Reshaping a nanobody loop against muconolactone delta-isomerase

The target was muconolactone delta-isomerase from Sphingomonadaceae, possibly one domain of the full protein: MDFMVEMEIGVPPDLDAETLADLTRRERERAVEIFEAGDFFQQVWVVPGQRSRIMICSAADAKELHETFQSLPAFPWCRFKVSPLIGQAPGAPICPVD

The starting nanobody was: DVQLVESGGGLVQAGGSLRVSCAASGRTSSLKATGWFRQAPGKEREFVAAISLSSGSTYYADSVKGRFTISRDSAKNTVYLQMNSLKPEDTAVYYCAAAPRFLEFFVPTRKLYDYWGQGTQVTVSS

Predicted complex (target, then binder):
């Protein structure tokens, strides 16, 4: 299944630089592990002017999607908005009636 | 359906320069990025440089930044790596790689790249 995911990150504003650098390093390492293990990350965009990402993710179901995000070190400071996606047939109307 | 052919490798003295080329053929319109990796004997293949084929943005490993320059000639479907101030530790097989997707965060990651050339040897003598 494919999901459109809007992710916002809001670390505590008083987090010291060493702790933030360690969190950032661990987050990168885990993201690379996920990327190398399968096809979870399909697309990732930075949203200009925001501390957010828009992503297309592929997972077997919403449980796997949720567990994959829970494995990220920054998860406690993230908000996710998830929209499940389905394919549209070639030649279908712009406004689907189904 | 994409083929990559490297050229321009060889033997060069430390402090010298060399330019390697990567020519792409086949379904090249689907490509979003081209990059260079290298593998020294007994080491893992490591990221060197990449270029986004849509934006022209360039990316470099810290070990080569300021010494190497990646560029493209879109008319020839060719990407170049200009290597200046070469050091003996730059000795490796240099691989061209290409990706049909662009995930900026994963540009240094081998898995992003679906297509690989056979490699060209670069040897830097002291």
């Amino acid at each position: 299944m494919d999901f459109m995911v809007e992710m916002e990150i809001g670390v505590p504003p008083d987090l010291d630089a060493e702790t933030l650098a360690d969190l950032t390093r661990r987050e990168r390492e885990r993201a690379v592990e996920i990327f190398e293990a399968g096809d979870f990350f399909q697309q990732v965009w930075v949203v200009p002017g925001q501390r957010s990402r828009i992503m297309i993710c592929s997972a077997a179901d919403a449980k796997e999607l949720h567990e994959t995000f829970q494995s990220l070190p920054a998860f406690p400071w993230c908000r996710f908005k998830v929209s499940p996606l389905i394919g549209q047939a070639p030649g279908a109307p712009i406004c689907p009636v189904d | 359906d994409v083929q990559l052919v490297e050229s321009g490798g060889g033997l060069v003295q430390a402090g010298g320069s060399l330019r390697v080329s990567c020519a792409a053929s086949g379904r090249t319109s689907s490509l979003k990025a081209t990059g260079w990796f290298r593998q020294a004997p007994g080491k893992e293949r490591e990221f060197v440089a990449a270029i986004s084929l849509s934006s022209g943005s360039t990316y470099y490993a810290d070990s080569v930044k300021g010494r190497f320059t990646i560029s493209r000639d879109s008319a020839k479907n060719t990407v170049y790596l200009q290597m200046n101030s070469l050091k003996p530790e730059d000795t490796a097989v240099y691989y061209c790689a290409a990706a049909p997707r662009f995930l900026e965060f994963f540009v240094p990651t081998r898995k992003l790249y679906d297509y690989w050339g056979q490699g060209t040897q670069v040897t830097v003598s002291s």

The site ran from a helical stretch of the target (Arg28, Ala31, Val32, Phe35, Glu36, Ala37) through a loop (Gly38, Asp39, Phe41) into a strand (Gln42, Gln43, Val44). The nanobody met it with CDR3, its third binding loop, where Arg101, Leu103, Phe106, Thr109, Lys111 and Leu112 gathered around the target's Phe35, and Phe105 lay against Arg28 and Ala31. Numbering is sequential along each chain, and residues numbered 100 or above here belong to the nanobody's CDR3.

All structures and binding outcomes were computed predictions from modeled interfaces, with nothing measured. Each variant was compared with the parent sequence, meaning the best design up to that point.

The first variant combined p.Phe102Leu and p.Leu112Ile and was predicted to impair binding. Phe102 had only grazed the target's Gln43, while Leu112 had rested on Phe35. Both swaps kept hydrophobic side chains, yet the variant could not be placed reliably, and neither could be singled out.

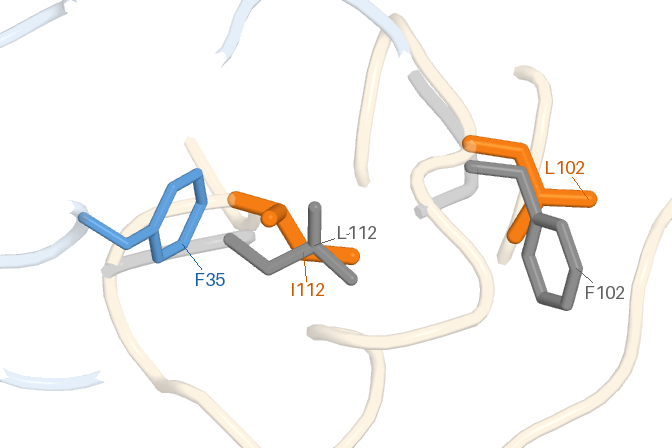
The p.Leu112Ile and p.Phe102Leu swaps near target Phe35, with old side chains gray, new ones orange and target residues blue. In every panel, a dashed line is a polar contact in that particular model; only those that persist from model to model count as bonds in the text.

For p.Phe105Trp, p.Phe106Ser and p.Thr109Met together, the predicted effect was negative. No dependable pose emerged. Phe106 had covered the target's Ala31, Val32, Phe35 and Phe41, a hydrophobic patch that a small, polar serine would probably fill poorly, though the added bulk at 105 and 109 may also have mattered.

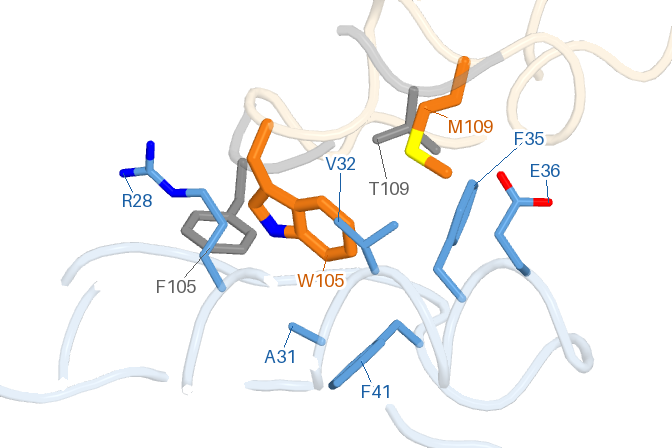
The p.Phe105Trp and p.Thr109Met swaps with target Arg28, Ala31, Val32, Phe35, Glu36 and Phe41.

Pairing p.Pro100Lys with p.Thr109Arg gave a predicted gain. Thr109 had touched the target's Phe35 and Glu36. The longer arginine lay along Val32 and Phe35 and formed a salt bridge with Glu36. Arg101 also gained a hydrogen bond to the backbone of Phe41, which Leu103 now touched. Position 100 made no lasting contact either way, so arginine seemed the likelier contributor, but both swaps entered the parent sequence.

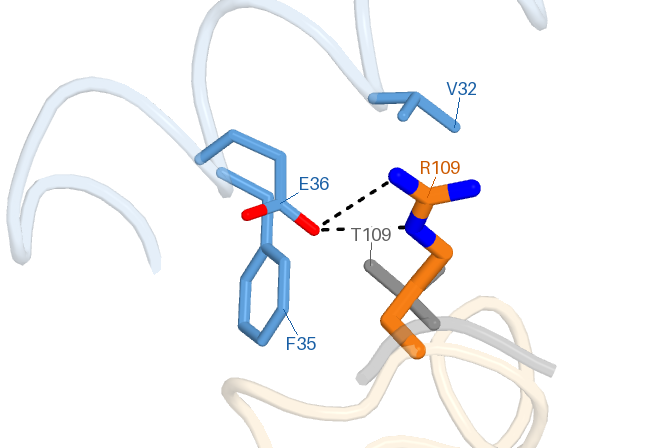
The p.Thr109Arg swap beside target Val32, Phe35 and Glu36.

A variant with p.Ser52Asn in the nanobody's CDR2, p.Phe105Pro and p.Pro108Gly was predicted to improve binding. The contacts did not explain why. Positions 52 and 108 stayed clear of the target, Pro105 traded phenylalanine's packing on Arg28 for a brush with the target's Arg53, and Arg101 and Leu103 lost their new links to Phe41. Moving a rigid proline may have favored a better loop shape. All three swaps were kept.

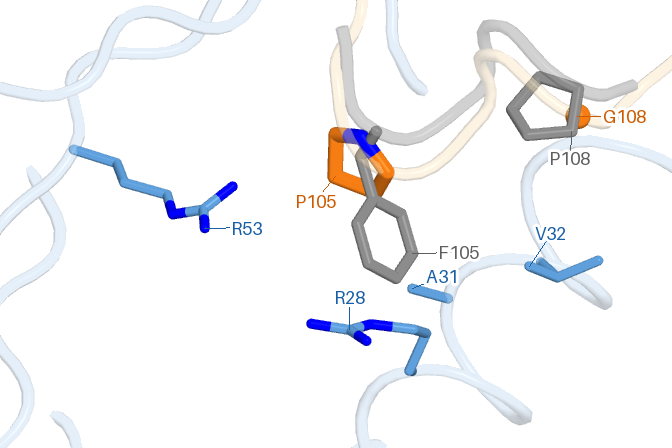
The p.Phe105Pro and p.Pro108Gly swaps with target Arg28, Ala31, Val32 and Arg53.

Combining p.Pro105Gly, p.Phe106Trp and p.Lys111Pro brought a large predicted loss. Lys111 had hydrogen-bonded to the target backbone at Phe35, Glu36 and Gly38 and paired with the charge of Asp39, interactions proline cannot supply. Tryptophan might also have crowded the patch under Phe106, and glycine loosened the loop, but without a trustworthy pose these remained guesses.

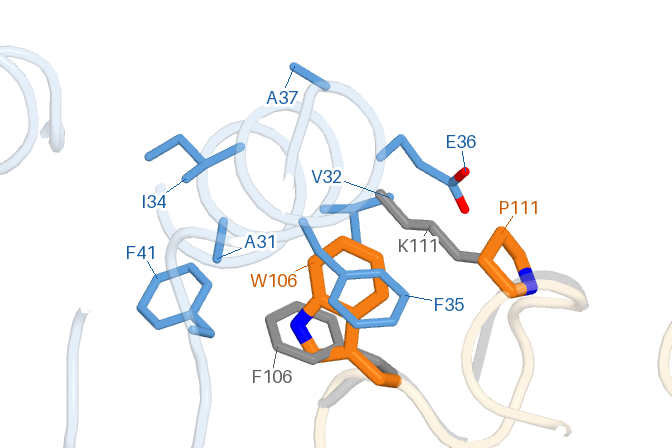
The p.Phe106Trp and p.Lys111Pro swaps, laid onto the parent's pose, near target Ala31, Val32, Phe35, Glu36 and Phe41.

The swaps p.Leu103Phe, p.Arg109Gln and p.Leu112Tyr were predicted to be strongly deleterious together. Leu103 had fitted against the target's Phe35, Gln43 and Val44, and Leu112 against Phe35. Both became bulkier rings, while neutral glutamine could not preserve the salt bridge to Glu36. The placement was too uncertain to separate these effects.

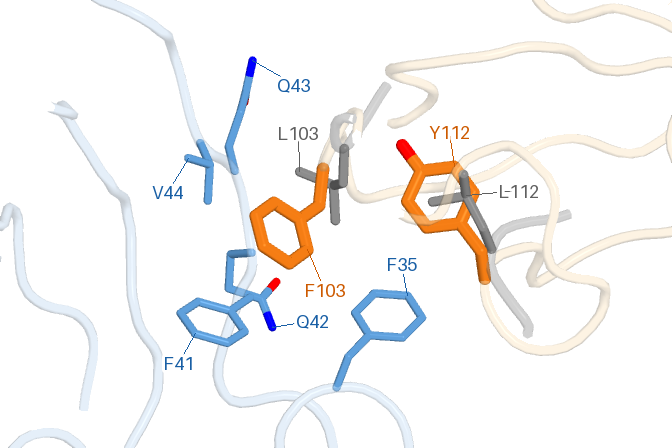
The p.Leu103Phe and p.Leu112Tyr swaps near target Phe35 and Phe41 through Val44.

With p.Leu103Phe, p.Lys111Arg and p.Leu112Ile, binding was predicted to be severely impaired. Again no credible pose formed. Arginine kept the charge of Lys111, but its broad, flat tip may have fitted the target's backbone oxygens less well. The other two swaps had each appeared in an earlier losing variant, so any of the three could have contributed.

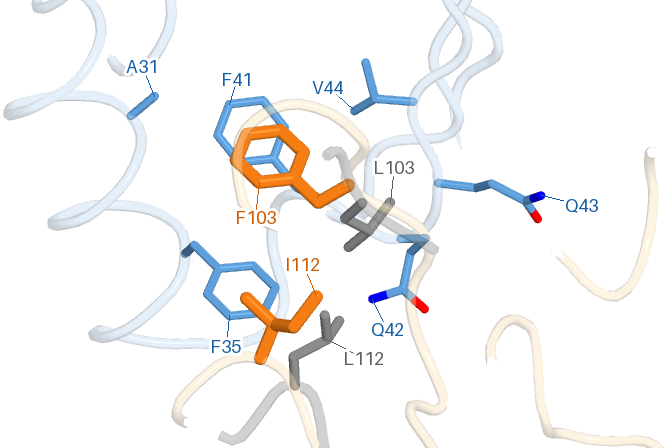
The p.Leu103Phe and p.Leu112Ile swaps with target Ala31, Phe35 and Phe41 through Val44.

The predicted effect of p.Arg109His with p.Leu112Thr was strongly negative. Histidine still touched the target's Phe35 and Glu36, but it lost Val32 and replaced the salt bridge with a hydrogen bond. The smaller threonine hardly reached Phe35. Pro105 picked up Val44 as Leu103 left it, and Lys111 stopped packing against Glu36. Shorter side chains apparently covered the helix less well.

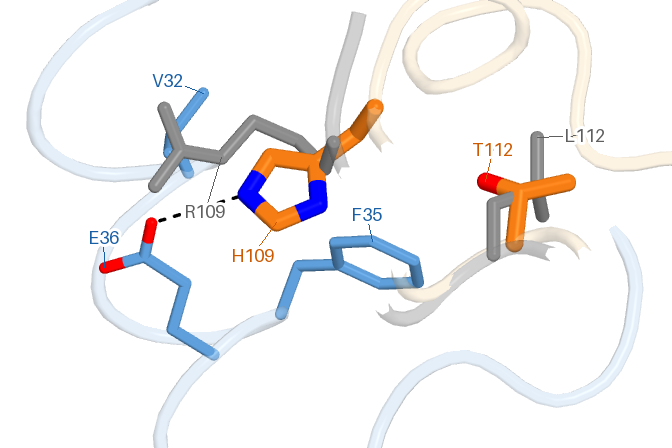
The p.Arg109His and p.Leu112Thr swaps beside target Val32, Phe35 and Glu36.

On its own, p.Leu112Phe was predicted to be deleterious. The ring rested on the target's Phe35 as leucine had, while neighboring Lys111 lost its packing against Glu36. In this parent sequence, the extra bulk may have nudged the lysine without finding any new partner.

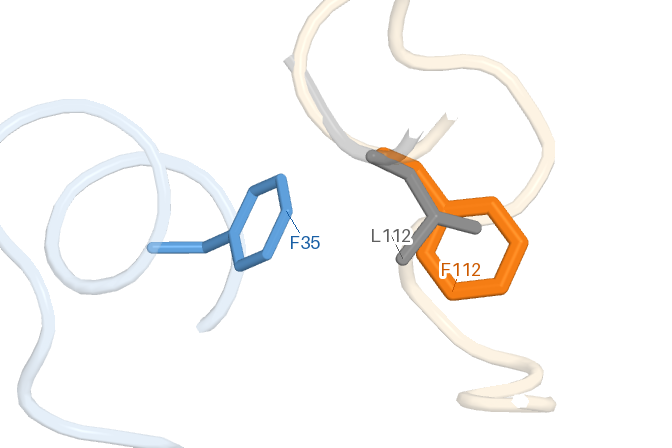
The p.Leu112Phe swap next to target Phe35.

The single swap p.Arg101Trp was predicted to be beneficial. Arg101 had been only skimming the target's Phe35, Phe41 and Gln42, whereas the broad tryptophan ring settled against Phe35, Gln43 and Val44. Glu104 gained a salt bridge with Arg28, which Pro105 also touched. These additions seemed to outweigh the packing lost between Leu103 and Gln43 and between Lys111 and Glu36. Trp101 joined the parent sequence.

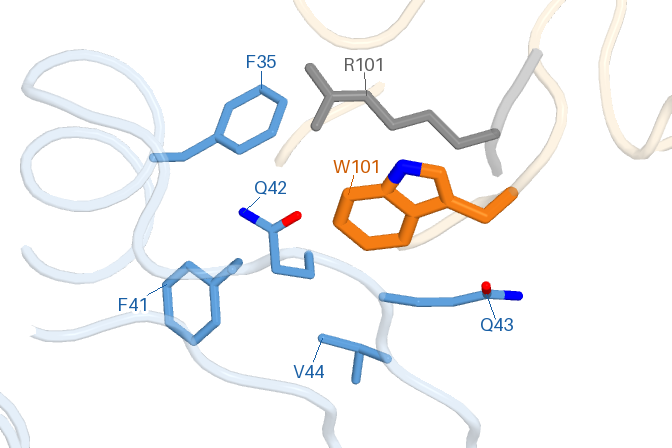
The p.Arg101Trp swap with target Phe35 and Phe41 through Val44.

Next came p.Trp101Arg, p.Leu103Ile and p.Leu112Phe, for a predicted gain. The restored arginine gave up tryptophan's packing but hydrogen-bonded to the target backbone at Phe41 and Gln42. Ile103 touched Gln43 as well as Val44, where leucine had reached only Val44, and Phe112 stayed on Phe35. Since Arg101 and Phe112 had each fared worse earlier, their value probably depended on their neighbors, perhaps on Ile103. All three were carried forward.

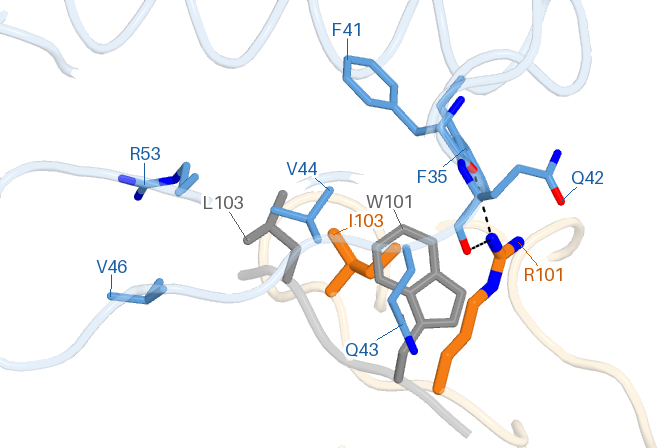
The p.Trp101Arg and p.Leu103Ile swaps with target Phe35, Phe41 through Val44, Val46 and Arg53.

A variant carrying p.Arg101Tyr, p.Phe102Tyr and p.Phe106Val was predicted to impair binding sharply. It had no reliable pose. Phe102 had made only glancing contact with the target's Val44, but the other swaps removed the arginine bonded to the backbone and the ring covering the hydrophobic patch, making them the more obvious suspects.

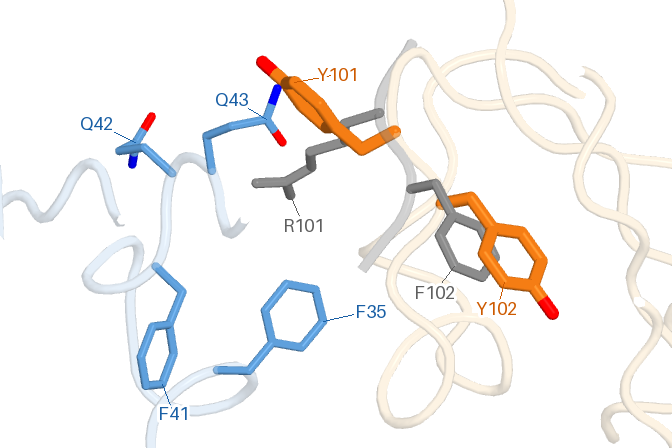
The p.Arg101Tyr and p.Phe102Tyr swaps, laid onto the parent's pose, near target Phe35, Phe41, Gln42 and Gln43.

Taken alone, p.Arg101Tyr produced a large predicted loss. This swap was enough to leave the pose uncertain, probably because tyrosine could not reproduce arginine's hydrogen bonds to the target's Phe41 and Gln42. Tryptophan had helped here in an earlier parent sequence, so the result did not rule out every aromatic residue.

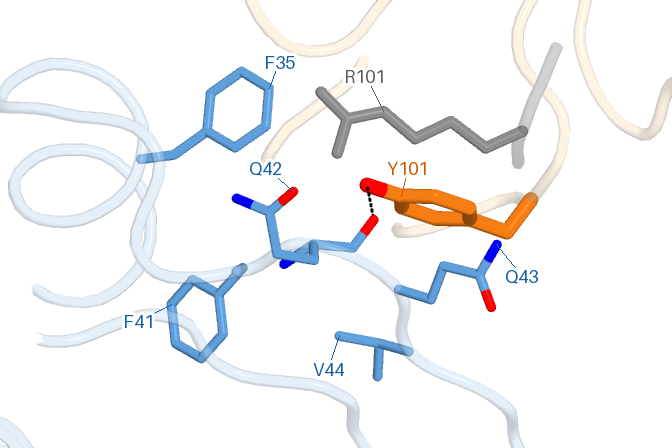
The p.Arg101Tyr swap near target Phe35 and Phe41 through Val44.

For p.Asn52Ser with p.Arg109Tyr, the predicted effect was heavily negative. The nanobody's Asn52 had no persistent target contact, whereas Arg109 had lain across Val32, Phe35 and Glu36. Tyrosine offered no positive charge for Glu36, a plausible reason why no convincing pose formed, although an indirect effect from CDR2 remained possible.

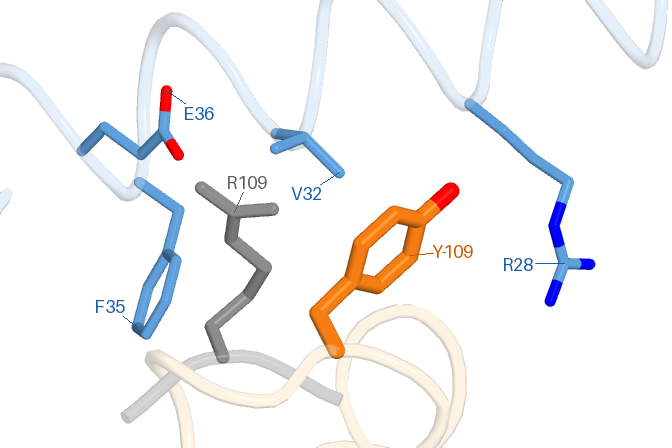
The p.Arg109Tyr swap with target Arg28, Val32, Phe35 and Glu36.

By itself, p.Phe106Val was predicted to be highly deleterious. Valine kept contact with the target's Val32 and Phe35 but no longer reached Ala31 or Phe41. Arg101 also lost its hydrogen bond to Gln42, and Ile103 left Gln43. Hydrophobicity alone seemed insufficient here: the full ring apparently both filled the patch and steadied the loop against the strand.

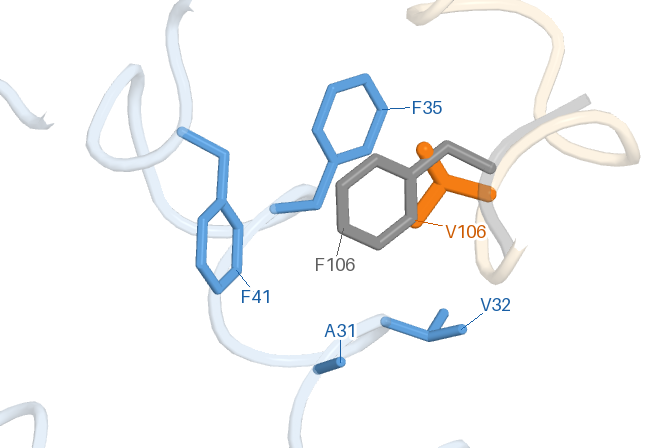
The p.Phe106Val swap against target Ala31, Val32, Phe35 and Phe41.

Together, p.Ile103Lys, p.Pro105Gly and p.Arg109Lys gave a steep predicted loss. No pose could be trusted. The swaps put a charge where isoleucine had packed on the target's Gln43 and Val44, removed a stiff proline that lightly touched Arg28 and Val32, and shortened the partner of Glu36. Keeping a positive charge at 109 was not enough in this combination.

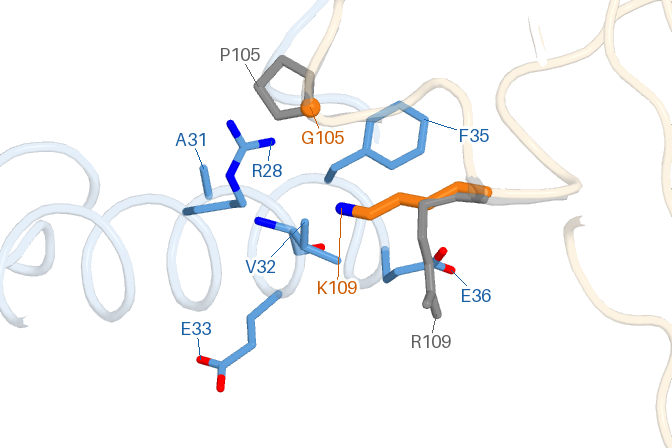
The p.Arg109Lys and p.Pro105Gly swaps, laid onto the parent's pose, near target Arg28, Ala31, Val32, Phe35 and Glu36.

Restoring three starting residues with p.Ile103Leu, p.Pro105Phe and p.Phe112Leu was predicted to impair binding greatly. Leu103 actually touched more of the target, adding Phe35 and Phe41, and Leu112 still met Phe35. However, Phe105 found no stable partner, Arg101 lost its bond to Gln42, and Glu104 lost its salt bridge with Arg28. The broader packing may have come at the expense of those polar contacts.

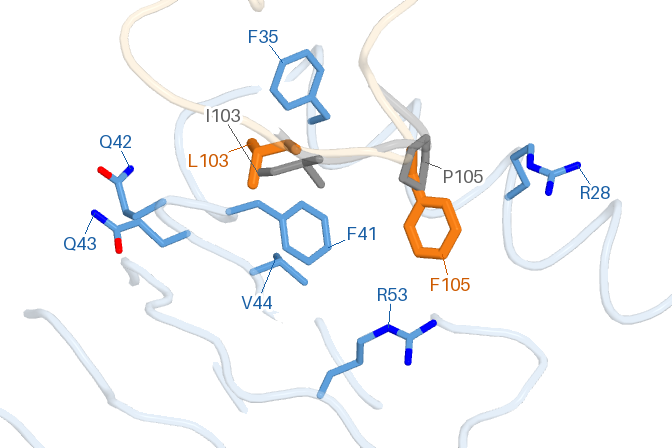
The p.Ile103Leu and p.Pro105Phe swaps with target Arg28, Phe35, Phe41 through Val44 and Arg53.

The best design overall came from the eleventh variant. It had a confidently modeled interface and was predicted to bind far better than the start, from which it differed by p.Ser52Asn, p.Pro100Lys, p.Leu103Ile, p.Phe105Pro, p.Pro108Gly, p.Thr109Arg and p.Leu112Phe.

Its sequence was: DVQLVESGGGLVQAGGSLRVSCAASGRTSSLKATGWFRQAPGKEREFVAAINLSSGSTYYADSVKGRFTISRDSAKNTVYLQMNSLKPEDTAVYYCAAAKRFIEPFVGRRKFYDYWGQGTQVTVSS

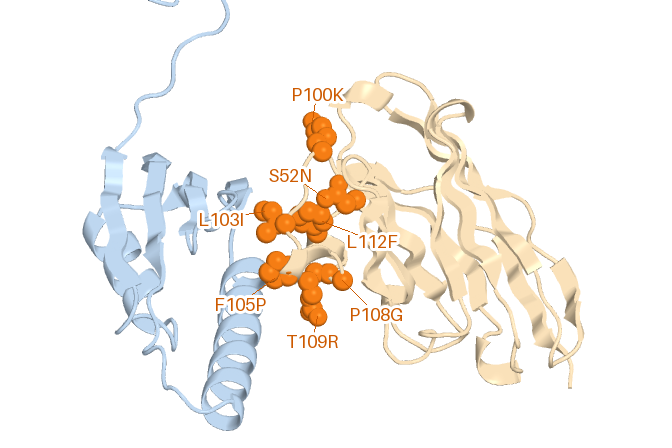
The final complex, with the target pale blue, the nanobody pale orange and side chains differing from the start as orange spheres.

For this target, the predictions favored hydrophobic cover around Phe35, bordered by charged side chains. The clearest requirements were phenylalanine at nanobody position 106, spanning the target's Ala31, Val32, Phe35 and Phe41, and, in the best design, arginine at 101 bonding to the backbone of Phe41 and Gln42. Along the helix, they favored Arg109 paired with Glu36, Glu104 paired with Arg28, and Lys111 bonding to the backbone of Phe35, Glu36 and Gly38. Hydrophobic Ile103 on Gln43 and Val44 and Phe112 on Phe35 completed the interface, though they helped only as part of a combination.

The predictions argued most directly against shrinking 106 to valine or putting tyrosine at 101. With less certainty, because those swaps came in groups, they also disfavored replacing Arg109, Lys111 or Pro105, and putting a ring or a charge at 103. Extra packing was best avoided when it cost the surrounding hydrogen bonds and salt bridges.